# Side-chain swaps in a minibinder against a four-helix bundle protein

The target is a four-helix bundle protein from the Bacteroidota/Chlorobiota group. Its binding site spans the N-terminus, a central loop with its flanking helices, and the C-terminal helix.

Target sequence: MANELEDRLFNFSIRIIGGVRKLPNEKEYKVIAYQLIKSATSVGANYQEAQGAVSQADFTNKIGLCLKEIRETNYWIRIIIAIYHNEKTDWETLKQESNELKNILASIYNKMKLKK

Starting minibinder, 90 residues: NLPRKRSAFRKARNKYGVEEGDANYARVELRENQKKLKDGGGKNEKKLKADVKKAAKNLKAALKEKLKALKKKLKERKLFEKEEAKAAAQ

Here is the predicted structure of the unmutated complex.
Amino acid sequence: MANELEDRLFNFSIRIIGGVRKLPNEKEYKVIAYQLIKSATSVGANYQEAQGAVSQADFTNKIGLCLKEIRETNYWIRIIIAIYHNEKTDWETLKQESNELKNILASIYNKMKLKK
Amino acid sequence: NLPRKRSAFRKARNKYGVEEGDANYARVELRENQKKLKDGGGKNEKKLKADVKKAAKNLKAALKEKLKALKKKLKERKLFEKEEAKAAAQ
Repeated sequence: MANELEDRLFNFSIRIIGGVRKLPNEKEYKVIAYQLIKSATSVGANYQEAQGAVSQADFTNKIGLCLKEIRETNYWIRIIIAIYHNEKTDWETLKQESNELKNILASIYNKMKLKK
Repeated sequence: NLPRKRSAFRKARNKYGVEEGDANYARVELRENQKKLKDGGGKNEKKLKADVKKAAKNLKAALKEKLKALKKKLKERKLFEKEEAKAAAQ
């Protein structure tokens, strides 16, 4: 059975990498690019691990990690938008997707916390 | 119009993602309780069987909601694609 959120997170990671490849080869961009790729790919990786969770508590913890990483990803994208003036539509689209993924993951996490 | 249909589709897709998460959580519950029953060696068997039955009911309910959200997503995608094609023809 297809896991749409898993596939959506994978595709998001690929799009982030594609965007990062276009950034200038300057030190500030290199630092941001490293952090952005790391956090963006970690969202999908933690969501993948959540699917194999050994308990509901483990699942909830893995979703919490996803939420932490997507919030960080959104922050790095916002920095890029503020300092980088090319591919504006592409970066704004990535920012919008990160916000939607954040809202989805937050909704899942909050529901799970309420269920205890 | 096209922006309104795009927004409706995105909202439905996001709802489906949340329901996927809910279904996955319920699936973990069932798996966890099935393992407890298997590993219990007959101890507390009546309670553990009840827990598995409850988890299965929870998963069934979550899958029903996921299917409902999927149908809504597919409907909204079709409406958005129709509006998109109409705009491209003009």

All structures and outcomes here come from a prediction model rather than measurement, and real binding may differ. Each candidate applies one or more swaps to the current lead, the best binder so far, and is compared with it.

## 1. Position 73

What happens when p.Lys73Phe puts an aromatic ring on the binder's second helix?

Prediction: Predicted affinity rises, and this candidate becomes the current lead. Lysine packs against target Glu4 and forms a salt bridge with it, while phenylalanine keeps only the packing. Binder Glu20 also stops packing there. The salt bridge appears dispensable, but the contacts leave the gain unexplained.

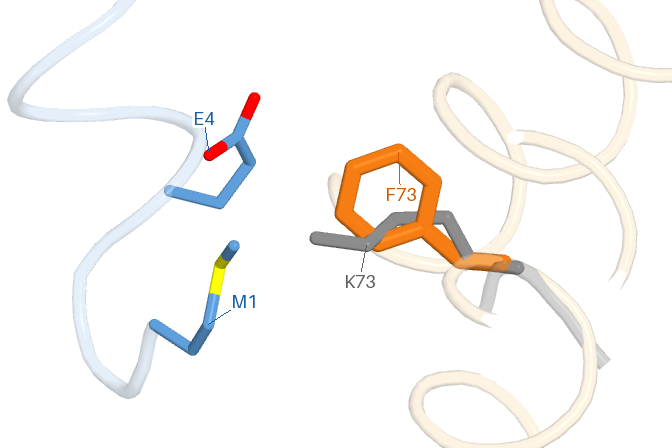
Binder p.Lys73Phe near target Met1 and Glu4, with the old side chain gray, the new one orange and target residues blue. The close-ups each come from a single predicted structure, whose polar contacts are dashed; some don't hold up in repeat predictions, and the text doesn't count them.

## 2. Position 20

How does p.Glu20Ile, on the binder's first helix, fare?

Prediction: It is predicted to bind much more weakly. Glutamate hydrogen-bonds to target Tyr47 and the backbone of target Glu4, Leu5 and Glu6. Isoleucine merely rests against target Glu4 and Leu5. A carboxylate suits the exposed backbone amides at the start of a helix, which probably explains the loss.

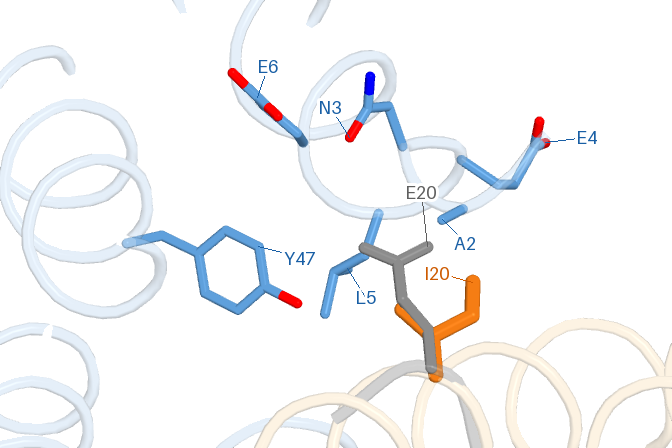
Binder p.Glu20Ile with target Glu4, Leu5, Glu6 and Tyr47.

## 3. Positions 31 and 32

What follows from pairing p.Arg31Ala with p.Glu32Leu?

Prediction: The calculation strongly disfavors the pair. Around the central loop, arginine hydrogen-bonds to the backbone of target Gln51 and Ala53, and glutamate to that of target Gln56. Alanine makes no lasting contact, and leucine only grazes target Val54 and Gln56. The lost bonds probably matter, though neither swap is isolated.

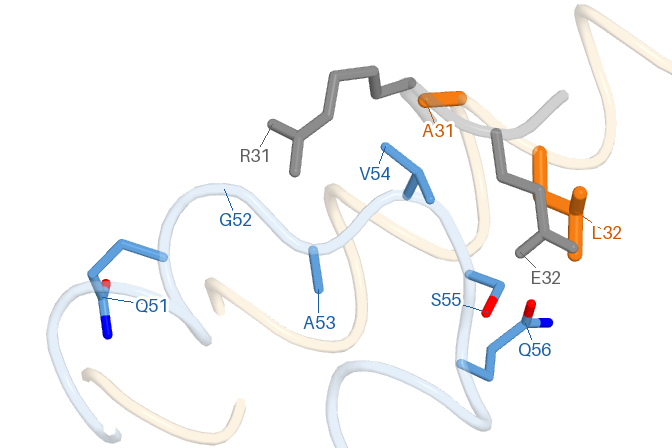
Binder p.Arg31Ala and p.Glu32Leu beside target Gln51 through Gln56.

## 4. Position 25

What does shrinking a side chain through p.Tyr25Ser do?

Prediction: Predicted affinity is about unchanged. Tyrosine lies against target Gln56, Phe59, Met112 and Lys115. Serine still touches target Phe59 and Met112 and hydrogen-bonds to target Gln56, which may offset losing the ring. The current lead keeps tyrosine.

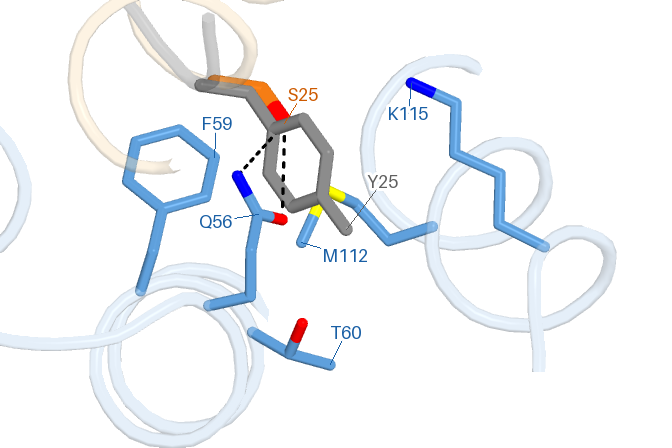
Binder p.Tyr25Ser with target Gln56, Phe59, Met112 and Lys115.

## 5. Position 13

How does the calculation treat p.Arg13Asn?

Prediction: It disfavors the swap. Both side chains pack against target Arg8, and asparagine removes a close approach between positive charges. That would ordinarily help, so these contacts do not account for the decline.

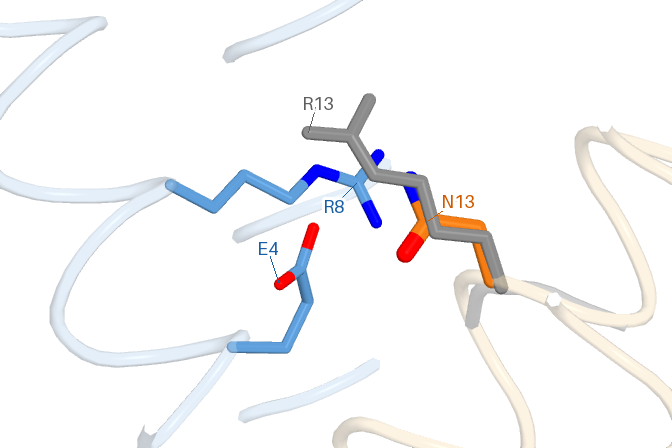
Binder p.Arg13Asn near target Glu4 and Arg8.

## 6. Position 74

Does p.Leu74Val alter the picture?

Prediction: Computed binding stays much the same, and the swap is not kept. Neither side chain at this second-helix position engages the target consistently.

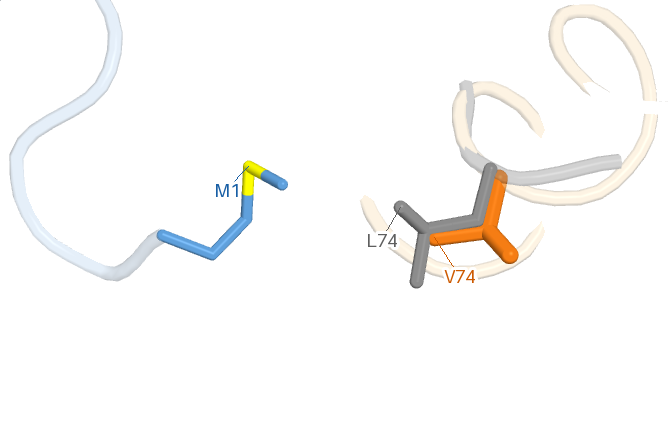
Binder p.Leu74Val with target Met1.

## 7. Position 18

What is the effect of p.Val18His?

Prediction: Predicted affinity falls sharply. Valine sits against target Ile104, Ser107 and Lys111 on the C-terminal helix. Histidine contacts only the serine, adding a hydrogen bond to it. A polar ring may be a poor match for this largely nonpolar patch.

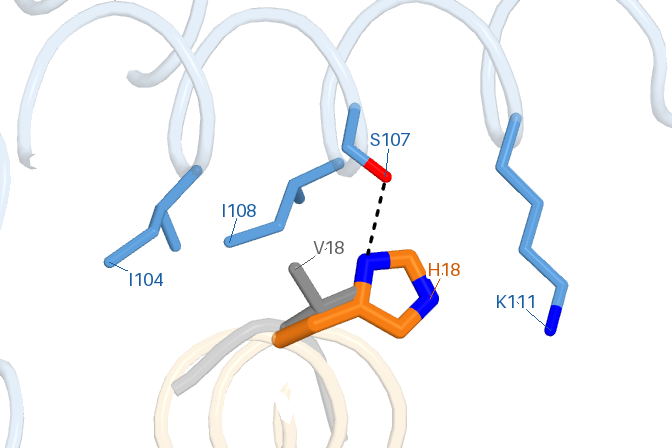
Binder p.Val18His with target Ile104, Ser107, Ile108 and Lys111.

## 8. Position 29

Where does p.Glu29Ala rank?

Prediction: Its computed binding is about level with the current lead, which stays. Alanine gives up glutamate's hydrogen bond to target Gln56 but still packs against that residue, suggesting the bond adds little.

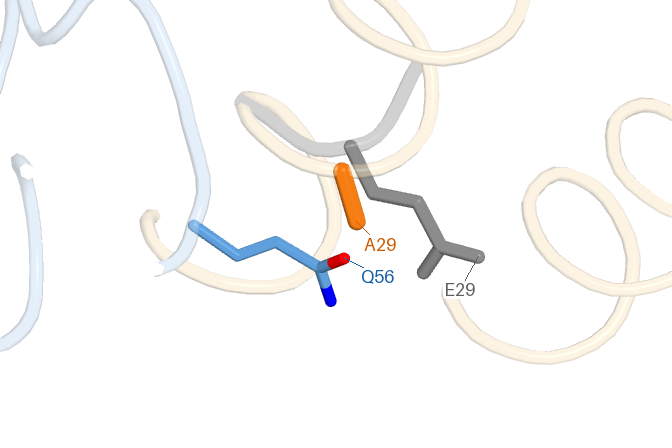
Binder p.Glu29Ala beside target Gln56.

## 9. Positions 24 and 25

What do p.Asn24Thr and p.Tyr25Leu do together?

Prediction: The candidate is predicted to bind more tightly, and both swaps carry forward. Threonine preserves asparagine's hydrogen bond to target Gln51 and its packing against target Phe59. Leucine covers target Gln56, Phe59 and Met112 but leaves target Lys115, which now forms a salt bridge with binder Glu29.

Binder positions 20 and 24 both lose their hydrogen bonds to target Tyr47, so those seem unnecessary. Neither swap can take the credit alone.

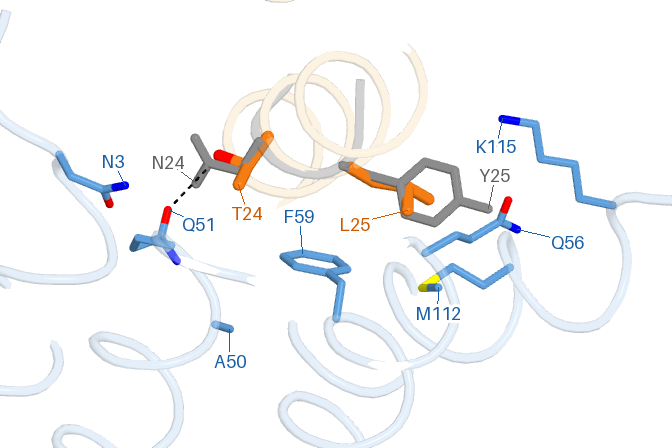
Binder p.Asn24Thr and p.Tyr25Leu with target Gln51, Gln56, Phe59, Met112 and Lys115.

## 10. Position 25

What if p.Leu25Ala trims the new leucine?

Prediction: The calculation is roughly indifferent, and leucine stays. Alanine still reaches target Phe59 and Met112, and its backbone hydrogen-bonds to target Gln56. As with serine, bulk seems optional here.

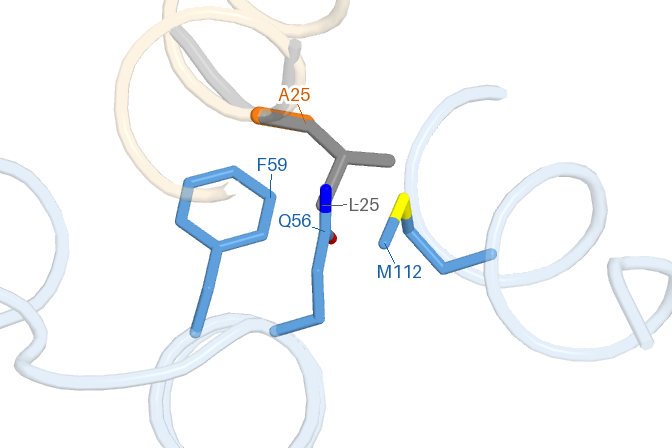
Binder p.Leu25Ala with target Gln56, Phe59 and Met112.

## 11. Positions 14 and 31

How do the conservative swaps p.Asn14Gln and p.Arg31Lys fare?

Prediction: Together they are computed to be unfavorable. Glutamine keeps asparagine's contact with target Ile104 but loses its hydrogen bonds to target Arg8 and Glu100. Arginine by now only brushes target Ala53, and lysine finds no stable partner. The contacts point toward position 14, but the pairing leaves that uncertain.

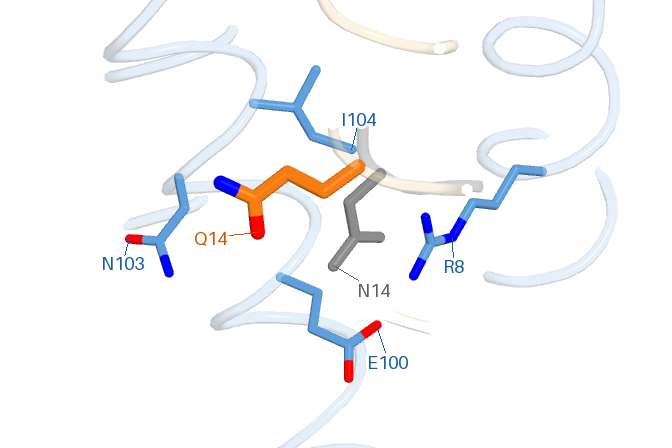
Binder p.Asn14Gln with target Arg8, Glu100 and Ile104.

## 12. Position 32

What comes of p.Glu32Tyr?

Prediction: This candidate is predicted to bind worse. Tyrosine retains the packing against target Ser55 but loses glutamate's hydrogen bond to the backbone of target Gln56. That bond probably helps hold the binder beside the central loop.

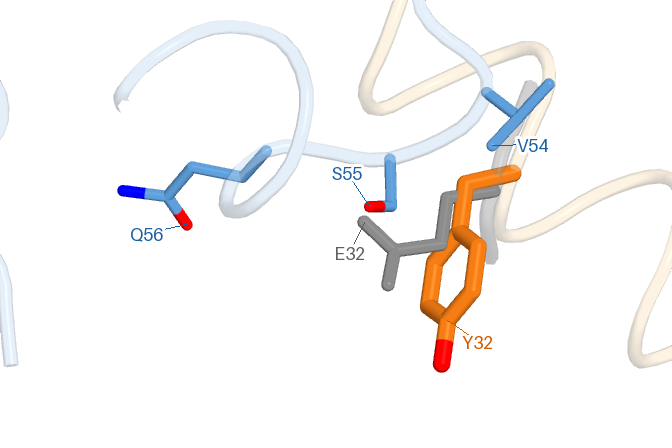
Binder p.Glu32Tyr beside target Val54, Ser55 and Gln56.

## 13. Position 22

What does removing a charge through p.Asp22Ile do?

Prediction: The calculation favors the swap, and it joins the current lead. Aspartate forms a salt bridge with target Lys111 and packs against it, whereas isoleucine only packs. Exposed salt bridges often contribute little, and a nonpolar partner may better suit the lysine's long hydrocarbon stem.

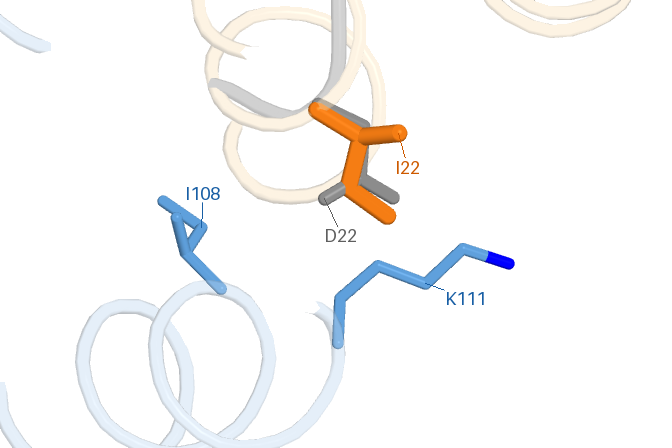
Binder p.Asp22Ile with target Ile108 and Lys111.

## 14. Position 18

How does p.Val18Phe compare?

Prediction: Predicted affinity holds about steady, so valine remains. Phenylalanine keeps touching target Ser107 and trades target Ile104 for Ile108, which binder Ile22 now also reaches. Since a large ring fits, histidine's penalty more likely reflects polarity than size.

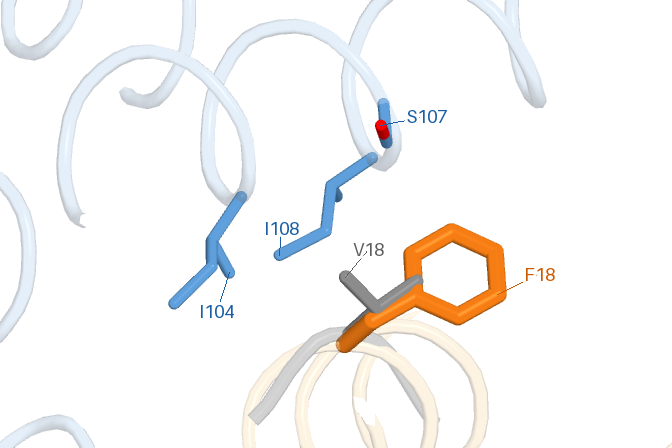
Binder p.Val18Phe with target Ile104, Ser107 and Ile108.

## 15. Position 28

What does the extra carbon of p.Val28Ile do?

Prediction: It is computed to be roughly neutral and is not adopted. Valine lies against target Ala53 and Ser55, and isoleucine against target Ser55 and Phe59, apparently an even exchange.

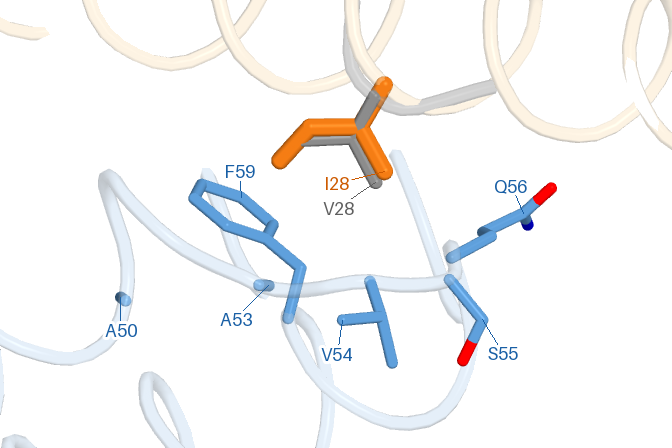
Binder p.Val28Ile with target Ala53, Ser55 and Phe59.

## 16. Positions 10 and 20

What results from combining p.Arg10Pro and p.Glu20Asp?

Prediction: Predicted affinity falls. Proline loses arginine's salt bridges to target Glu97 and Glu100 and may strain the binder's helix. The shorter aspartate keeps glutamate's hydrogen bonds to the backbone of target Glu4 and Leu5, but no longer packs against target Asn3 and Glu4. Either swap, or both, could be responsible.

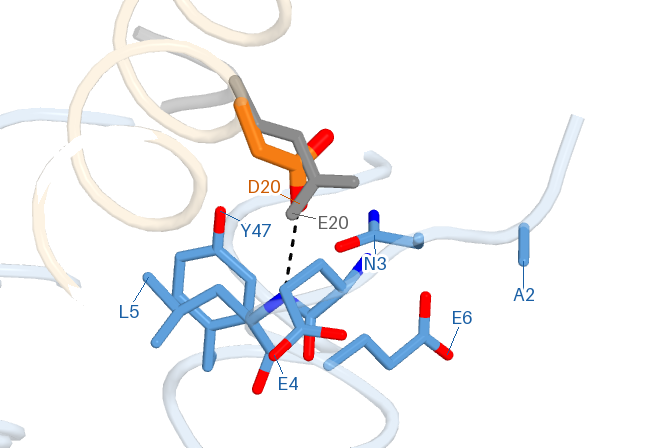
Binder p.Glu20Asp with target Asn3, Glu4 and Leu5.

## 17. Positions 13 and 17

How does a candidate with p.Arg13Lys and p.Gly17Lys behave?

Prediction: It is predicted to bind far worse, and the model cannot place it reliably, so its contacts are unknown. In the current lead, arginine forms a salt bridge with target Glu4, while glycine lightly touches target Leu5, Ile104 and Ile108. A long, charged side chain at position 17 may crowd that nonpolar surface, although the swaps are not separated.

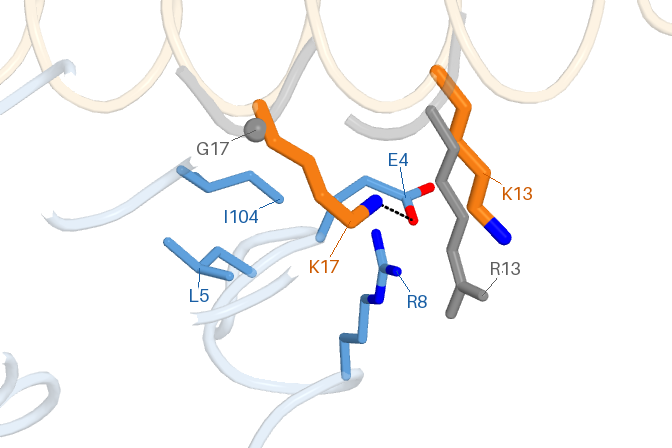
Binder p.Arg13Lys and p.Gly17Lys with target Glu4, Leu5, Arg8 and Ile104.

## 18. Position 27

What happens with p.Arg27Phe?

Prediction: Computed binding is essentially unchanged, and arginine stays. Neither residue maintains contact with the target, which probably explains why such different chemistry is tolerated.

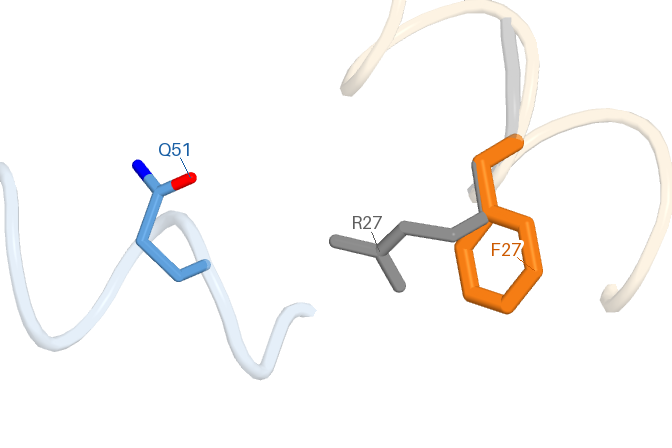
Binder p.Arg27Phe with target Gln51.

## What this target wants from a binder

The best design overall is candidate 13, which carries p.Asp22Ile, p.Asn24Thr, p.Tyr25Leu and p.Lys73Phe. It is predicted to bind far better than the starting design.

Final sequence: NLPRKRSAFRKARNKYGVEEGIATLARVELRENQKKLKDGGGKNEKKLKADVKKAAKNLKAALKEKLKALKKFLKERKLFEKEEAKAAAQ

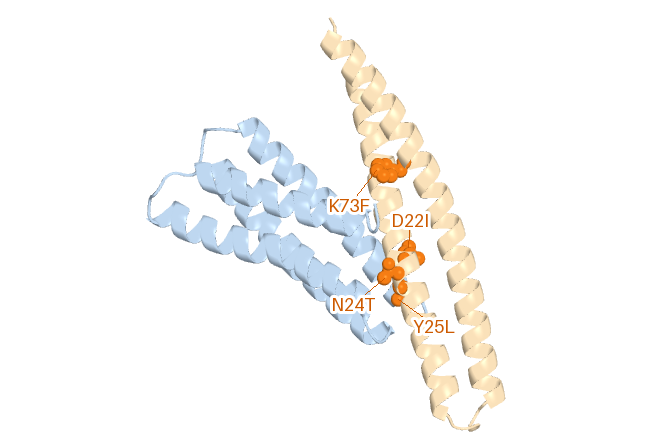
The final complex, with the target pale blue, the binder pale orange and side chains that differ from the start as orange spheres.

The binder's first helix carries most of the interface. The predictions favor glutamates at binder positions 20 and 32, where they hydrogen-bond to the target's backbone, and arginine over asparagine at 13. They also favor nonpolar binder residues facing the target's C-terminal helix, namely valine or phenylalanine at 18 and isoleucine at 22, along with phenylalanine at 73 against target Glu4.

Paired swaps give less direct support for binder Thr24 with Leu25, and for keeping binder Arg10, Asn14, Gly17 and Arg31. Binder positions 25, 27, 28, 29 and 74 tolerate the single swaps tried.

The predictions argue most strongly against isoleucine at binder position 20, histidine at 18, lysines at 13 and 17 together, and stripping the polar groups from both 31 and 32. Overall, they favor preserving hydrogen bonds to the target's backbone, while some salt bridges can give way to nonpolar packing.